The target is a VapC family toxin of a type II toxin-antitoxin system, from Actinomycetaceae.

Target sequence: MLLYFDTSAIVKLMRDEAETAALHRFMQSEPNIYFTCDLSRTEIGRVAIRQQLDPAIVAQTVGVFDILTLDTETYNQAASLLHPFLRSLDAIHLASALELGSELDGVVTYDDRMREAAHDCGLQVFSPR

Starting nanobody (VHH), numbered sequentially along the chain: EVQLVESGGGVVQPGRSLRLSCAASGFTFSRFRMHWVRQAPGKGLEWIGNITARGNTNYNPSLKSLVTISRDDSTNTLYLQMNSLRAEDTAIYYCARLPLPLPLPRGPEDYWGKGTLVTVSS

Here is the predicted structure of the unmutated complex.
């Protein structure tokens, strides 16, 4: 599958949370391709600073993903999404995921607003637990 | 059957360069992220870097200026170029197909080569 991860899912690869074991099993069971966007580089870096993580773990986490670039069109698409409770950072993630078009098989997220918005866009949503 | 076979190891003088190869078979190589990992004598595994299916590379920050990872999907071959070799680069070098990066838990889709020994010695 071709899958887009938002930050709520990526942080479970960086630290042990209640859902981390299930997410590992989900990712280890099949050959999948994982995408995220440039915003996640910042978010991964901020988590690593807060948790005092080895820089190698930052590089390894980033290396899980093919990274989509953010441009003005991505930001404009995010601004125009018709989900009134979707927060700006989640809207950027969703707009980036939608740029993958019909090749995208789904979104991996644990954020309820992101899950609802992605589902309303007709995307399959995964939240292994 | 997934197989990964490293080659190109041997004895090399300090300051020289060396290119390792990994021949992949038993899977669609072009679809997979591939890793290089090394183990120095008496040490744990050290992640060198990876290359994604789309050709993006990520390196251990401590090695970034010394190594280059590339792939040739037409020949199912992964490469590691190492420059300015030092005695501390003496290790067994492994090619790997890993769903999750080190140090995360190992699983049934982890595949490793047998490794190739590189010895940096005057």
């Amino acid at each position: 599958m071709l899958l887009y991860f938002d930050t709520s899912a990526i942080v479970k690869l960086m630290r042990d949370e209640a859902e981390t074991a299930a997410l590992h099993r989900f990712m280890q069971s099949e050959p999948n391709i994982y995408f995220t966007c440039d915003l996640s580089r910042t978010e991964i870096g901020r988590v690593a600073i807060r948790q005092q993580l080895d820089p190698a773990i930052v590089a390894q986490t980033v290396g899980v993903f093919d990274i989509l670039t953010l441009d003005t069109e991505t930001y404009n698409q995010a601004a125009s999404l018709l989900h009134p409770f979707l927060r700006s950072l989640d809207a950027i993630h969703l707009a980036s995921a939608l740029e993958l078009g019909s090749e995208l098989d789904g979104v991996v997220t644990y954020d309820d607003r992101m899950r609802e918005a992605a589902h309303d866009c007709g995307l399959q949503v995964f939240s292994p637990r | 059957e997934v197989q990964l076979v490293e080659s190109g190891g041997g004895v090399v003088q300090p300051g020289r360069s060396l290119r390792l190869s990994c021949a992949a078979s038993g899977f669609t190589f072009s679809r997979f992220r591939m890793h290089w990992v090394r183990q120095a004598p008496g040490k744990g595994l050290e992640w060198i870097g990876n290359i994604t299916a789309r050709g993006n590379t990520n390196y251990n920050p401590s090695l970034k200026s010394l190594v280059t990872i590339s792939r040739d999907d037409s020949t199912n071959t992964l490469y590691l170029q190492m420059n300015s070799l030092r005695a501390e680069d003496t290790a067994i070098y492994y090619c790997a197909r890993l769903p999750l990066p080190l140090p995360l838990p190992r699983g049934p889709e982890d595949y490793w080569g047998k490794g190739t020994l590189v010895t940096v010695s005057s």

All structures and binding outcomes here are computed predictions, not measurements.

The first candidate swaps binder Arg54 to Leu in CDR2, where the arginine lies against target Phe35 and Asp66. The modelled interface improves, and Leu54 enters the baseline. Leucine keeps both neighbours, and its backbone now hydrogen bonds to Asp66. The arginine had no salt bridge with that aspartate, so a compact hydrophobic side chain beside Phe35 is probably a better use of the position.

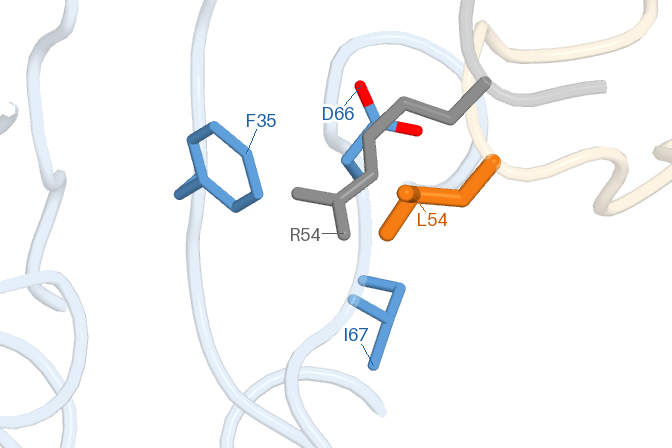
Arg54 to Leu, with the old side chain in gray, the new one in orange, and target Phe35, Asp66 and Ile67 in blue. Only one of the repeated predictions is pictured each time, with dashes for its possible hydrogen bonds; the description keeps to bonds found in a majority of the models.

In CDR3, the next swap is Gly107 to Ser, at a residue that only grazes target Gln28. This is predicted to impair binding, so glycine stays. Serine engages Gln28 no more closely, and framework Pro61 loses contact with target Ala56. The local contacts do not explain the result, though the loop may need glycine's backbone freedom.

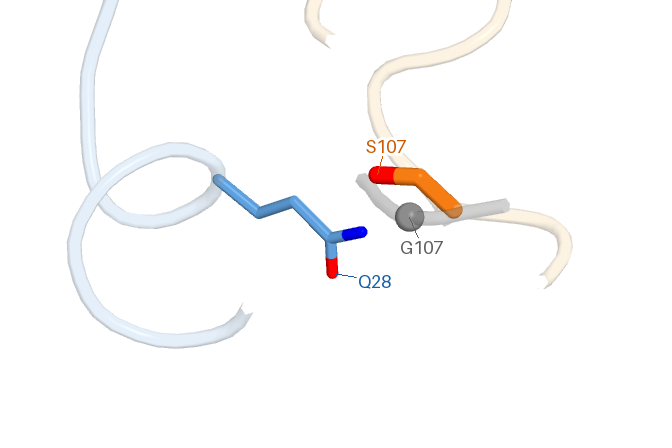
Gly107 to Ser, shown with target Gln28.

One position along, binder Pro108, which rests on target Gln28, goes to Tyr. The modelled interface deteriorates sharply, and the baseline keeps proline. Tyrosine hydrogen bonds to target His24 and lies against both it and Gln28, but binder Leu100 comes off Gln28. Replacing a rigid proline with a large ring probably disturbs how CDR3 sits on this helix, at a cost the new bond cannot repay.

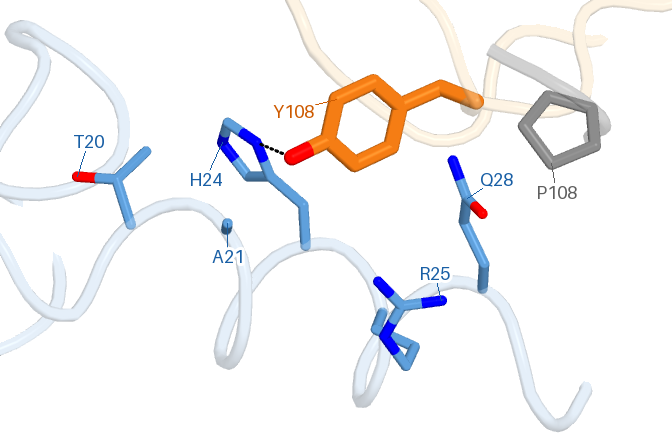
Pro108 to Tyr, with the old binder laid onto the new pose, beside target Thr20, Ala21, His24, Arg25 and Gln28.

Arg31 to Glu reverses a charge in CDR1, where the arginine leans on target Ile33. Predicted binding is essentially unchanged, and the swap is not carried forward. Glutamate only brushes Ile33, which suggests that neither this contact nor the positive charge contributes much.

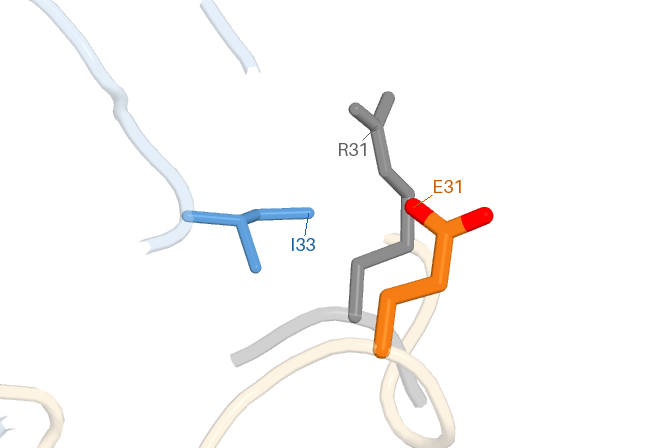
Arg31 to Glu, next to target Ile33.

Back in CDR2, the swap is Leu54 to Tyr. Leucine contacts target Phe35 and Asp66, with a backbone hydrogen bond to the latter. The modelled interface deteriorates, so Leu54 remains. Tyrosine still meets both residues, but the backbone bond is gone. An aromatic partner for Phe35 is chemically plausible, yet this ring may be too bulky to let the loop settle against the target strands.

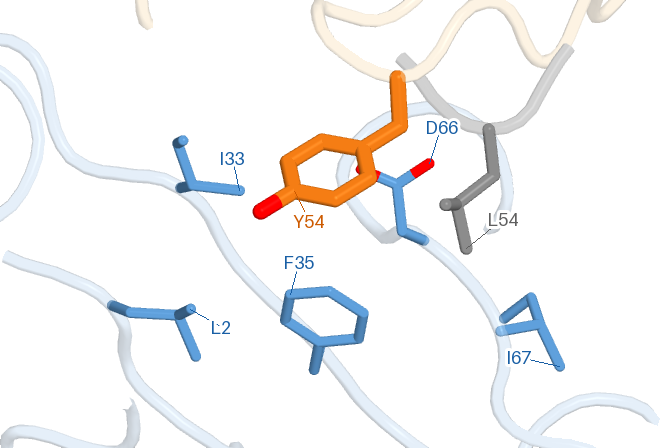
Leu54 to Tyr, among target Leu2, Ile33, Phe35, Asp66 and Ile67.

Next door, binder Ala53 hydrogen bonds to target Asp66 through its backbone. Swapping Ala53 to Asn is predicted to impair binding, and alanine is retained. Asparagine preserves that bond and adds a side-chain bond to the same aspartate, while binder Arg33 picks up target Tyr34. These gains do not account for the outcome. Possibly a larger polar group costs more to fit and desolvate here than it returns.

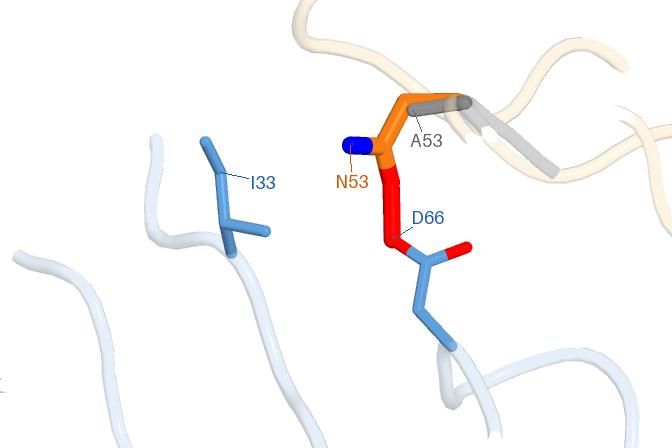
Ala53 to Asn, with target Ile33 and Asp66.

The next candidate combines Phe32 to Tyr in CDR1 with Glu109 to Asn in CDR3. In the baseline, the phenylalanine sits on target Pro31 and the glutamate lies against target Glu30. Together they are predicted to improve binding, and both swaps are carried forward. Tyr32 keeps the Pro31 contact, Asn109 hydrogen bonds to the backbone of target Gln28, and binder Pro103 gains contact with target Gln60. Replacing an acid beside another acid with a neutral hydrogen-bonding group is an attractive explanation, but neither swap is tested alone.

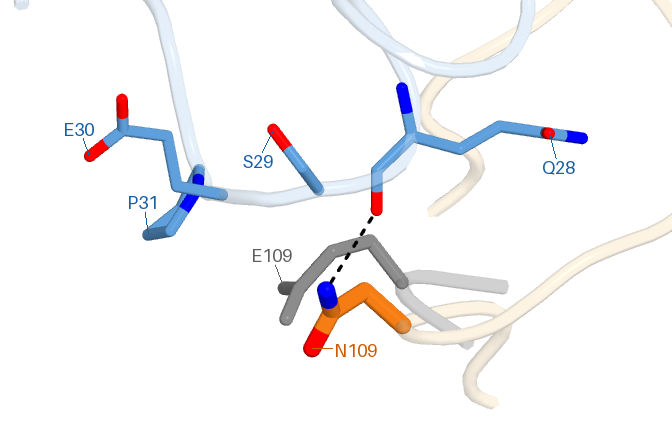
Glu109 to Asn, alongside target Gln28, Ser29, Glu30 and Pro31.

Thr52 to Pro in CDR2 comes together with Pro105 to Ala in CDR3. The threonine nestles against target Asp66 and hydrogen bonds to it, while Pro105 touches target His24 and bonds through its backbone to target Gln28. Here the modelled interface deteriorates badly, and neither swap is kept. Pro52 has no stable partner, and Ala105 only skims Gln28. Elsewhere, binder Leu54 and Pro103 lose their packing against target Asp66 and Gln60, although binder Arg33 and Arg106 find new hydrogen bonds. The missing hydroxyl and the altered stiffness of both loops could each contribute.

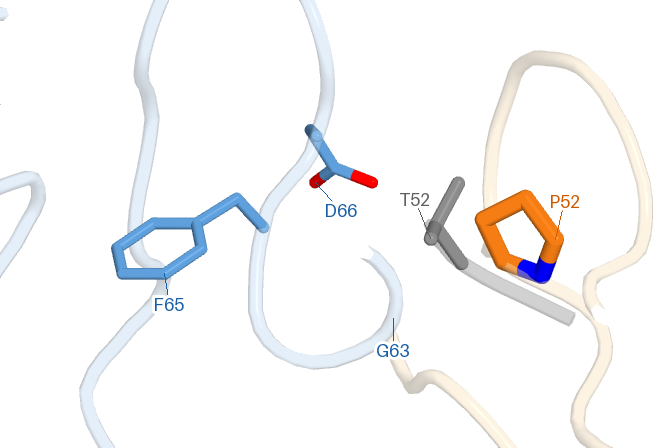
Thr52 to Pro, near target Gly63, Phe65 and Asp66.

Asn56 to Tyr changes a CDR2 residue that, in the current baseline model, makes only glancing contact with target Asp66 and Ile67. The swap is predicted to impair binding severely and is dropped. The binder can no longer be placed reliably, so there are no new contacts to interpret. Asn56 does hydrogen bond to Asp66 in the starting model, hinting that a small polar residue suits a spot where a ring may not fit.

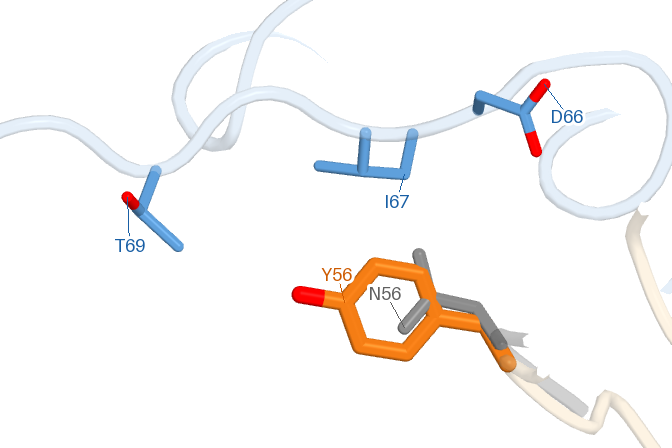
Asn56 to Tyr, with target Asp66, Ile67 and Thr69.

In CDR3, Pro103 to Phe replaces a residue that lies against target Gln60. The modelled interface improves, making this the new baseline. Phenylalanine covers target Ile57 as well as Gln60, and its backbone hydrogen bonds to Gln60, although binder Pro101 lets go of that residue. The ring probably buries more of the helix's nonpolar surface, and removing proline also frees a backbone NH to act as a donor.

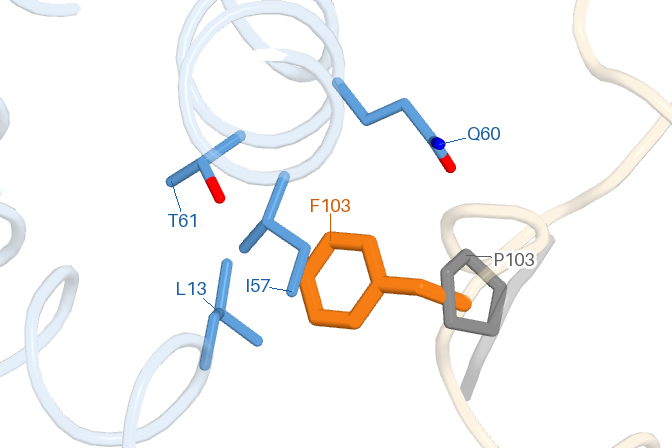
Pro103 to Phe, beside target Leu13, Ile57, Gln60 and Thr61.

Binder Thr52, which both packs against and hydrogen bonds to target Asp66, now goes to Asn. The prediction is impaired binding, and threonine holds its place. Asparagine keeps a hydrogen bond but not the packing, and binder Ala53 and Leu54 come away from target Ile33 and Phe35. New contacts from binder Arg33 to target Gly63 and binder Leu104 to target Leu13 do not compensate. Threonine's short, branched shape seems to help seat this stretch of CDR2.

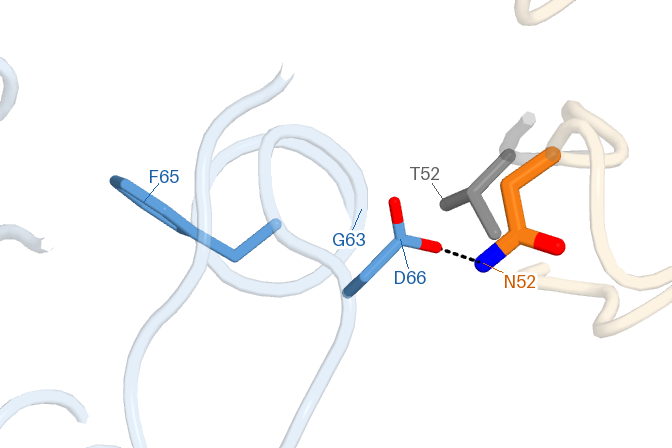
Thr52 to Asn, shown with target Gly63, Phe65 and Asp66.

Another candidate pairs the binder swaps Leu54 to Ile and Phe103 to His. Leucine touches target Phe35 and Asp66, while phenylalanine lies over target Ile57 and Gln60 with its backbone bonded to Gln60. The modelled interface holds about level, and the baseline stands. Ile54 keeps only Asp66. His103 leaves Gln60, contacts target Met14 and Ile57, and hydrogen bonds to the backbone of target Leu13. Binder Leu104 also reaches target Leu13 and Arg15, as binder Ala53, Pro61 and Pro108 give up contacts. Gains and losses may cancel, so neither swap is necessarily neutral alone.

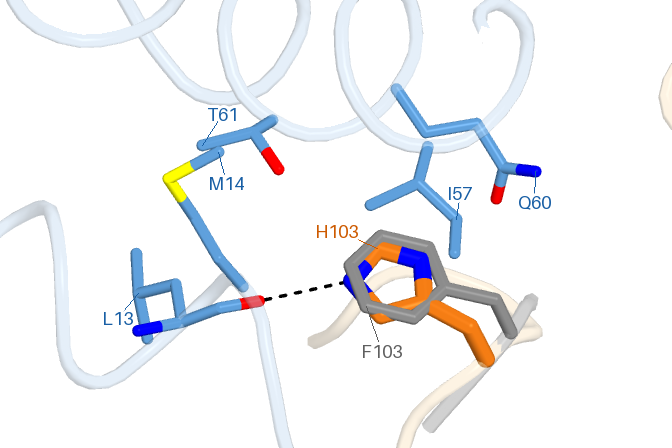
Phe103 to His, among target Leu13, Met14, Ile57, Gln60 and Thr61.

Ala53 to Gly removes the methyl group from a binder residue that now rests on target Ile33. Predicted binding hardly moves, and alanine stays. The backbones of binder Gly53 and Leu54 bond to target Asp66, and binder Tyr32 takes up Ile33. In exchange, Leu54 leaves target Phe35, and Asp66 loses its packing with binder Thr52 and its bond to binder Asn56. The loop apparently adjusts to a smaller residue here more readily than to asparagine.

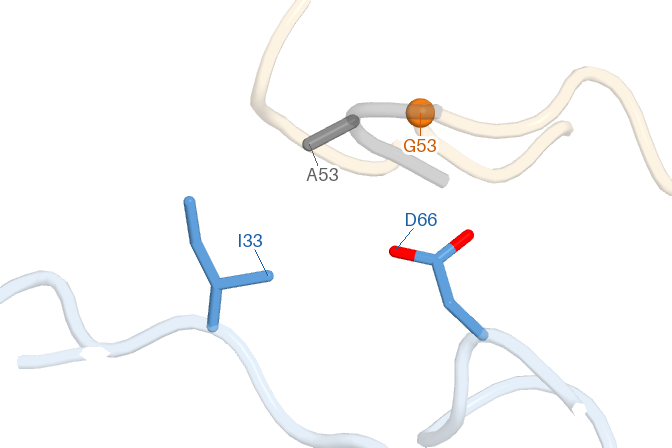
Ala53 to Gly, near target Ile33 and Asp66.

Arg33 to Trp in CDR1 is tried with Phe103 to Leu in CDR3. The arginine lies on target Val64 and hydrogen bonds to its backbone, and the phenylalanine engages target Ile57 and Gln60. The modelled interface deteriorates drastically, and both swaps are discarded. No dependable binding arrangement emerges. Tryptophan may be unable to reproduce arginine's slender reach to the backbone, but its effect cannot be separated from that of Leu103.

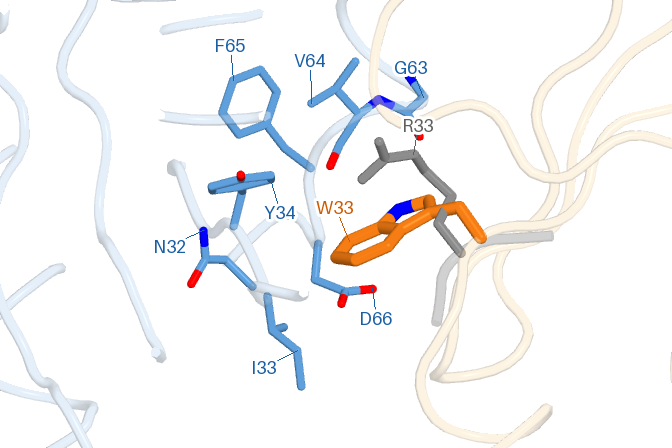
Arg33 to Trp, with target Asn32, Ile33, Tyr34 and Gly63 through Asp66.

At the end of CDR2, Tyr59 to Asn alters a residue in only faint contact with target Ala59. The modelled interface is much the same, and the baseline keeps tyrosine. Asparagine is just as marginal a neighbour to Ala59, so this side chain probably has little part in recognition.

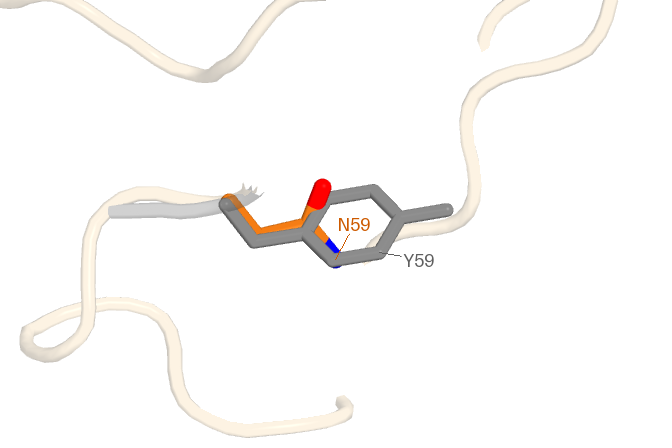
Tyr59 to Asn, with no target residue close enough to be drawn.

The binder swaps Arg33 to Ala and Phe103 to Pro come together, replacing the arginine that bonds to the backbone of target Val64 and the ring that covers target Ile57 and Gln60. They are predicted to impair binding greatly, and neither is adopted. Ala33 has no lasting contact, Pro103 only grazes Ile57, and binder Ala53 loses target Ile33, though binder Pro101 regains Gln60. Proline has already fared worse than phenylalanine at 103, so the reversal probably explains part of the drop, and the missing arginine may add to it.

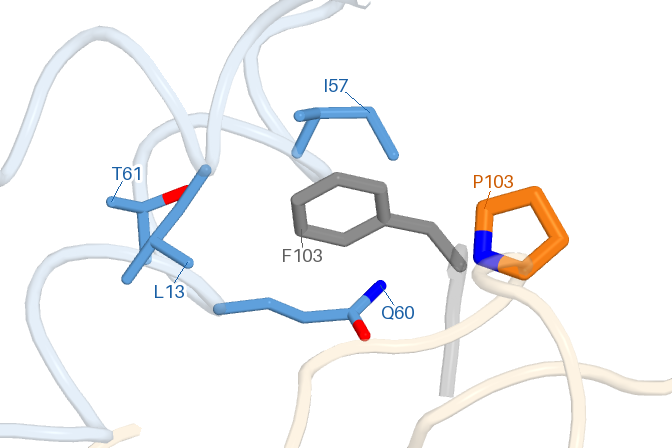
Phe103 to Pro, beside target Leu13, Ile57, Gln60 and Thr61.

The best design overall carries Phe32 to Tyr, Arg54 to Leu, Pro103 to Phe and Glu109 to Asn. It is predicted to bind far better than the starting nanobody, and its interface is modelled with confidence.

Final sequence: EVQLVESGGGVVQPGRSLRLSCAASGFTFSRYRMHWVRQAPGKGLEWIGNITALGNTNYNPSLKSLVTISRDDSTNTLYLQMNSLRAEDTAIYYCARLPLPLFLPRGPNDYWGKGTLVTVSS

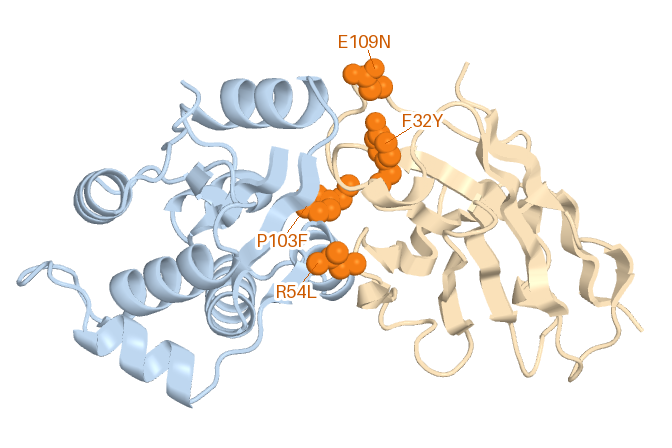
The whole final complex, with the target in pale blue, the binder in pale orange, and side chains that differ from the start as orange spheres.

Against this target, the predictions favor a compact CDR2 over the strand residues Ile33, Phe35 and Asp66. That means short polar side chains, binder Thr52 and Asn56, hydrogen bonding to the aspartate, a very small residue at 53, and a medium aliphatic one such as leucine at 54. Nearby, binder Arg33 and Asn50 bond to the target backbone at Val64 and Gly63. The arginine looks worth keeping, although it is only ever replaced together with Phe103.

On the target helices, the models favor largely hydrophobic cover. Binder Phe103 lies over target Ile57 and Gln60, supported by framework Trp47 and Pro61 along the same helix, while binder Pro99, Leu100, Leu104 and Pro108 cover the face bearing target His24 and Gln28. Binder Tyr32 and neutral Asn109 are favored as a pair where that helix ends. Positions 31 and 59 of the binder tolerate the swaps tried.

The predictions disfavor tyrosine at binder positions 54, 56 and 108, asparagine at 52 and 53, and serine in place of Gly107. Several of those swaps add hydrogen bonds and still impair predicted binding, so a new bond appears worthwhile only when the surrounding loop still fits.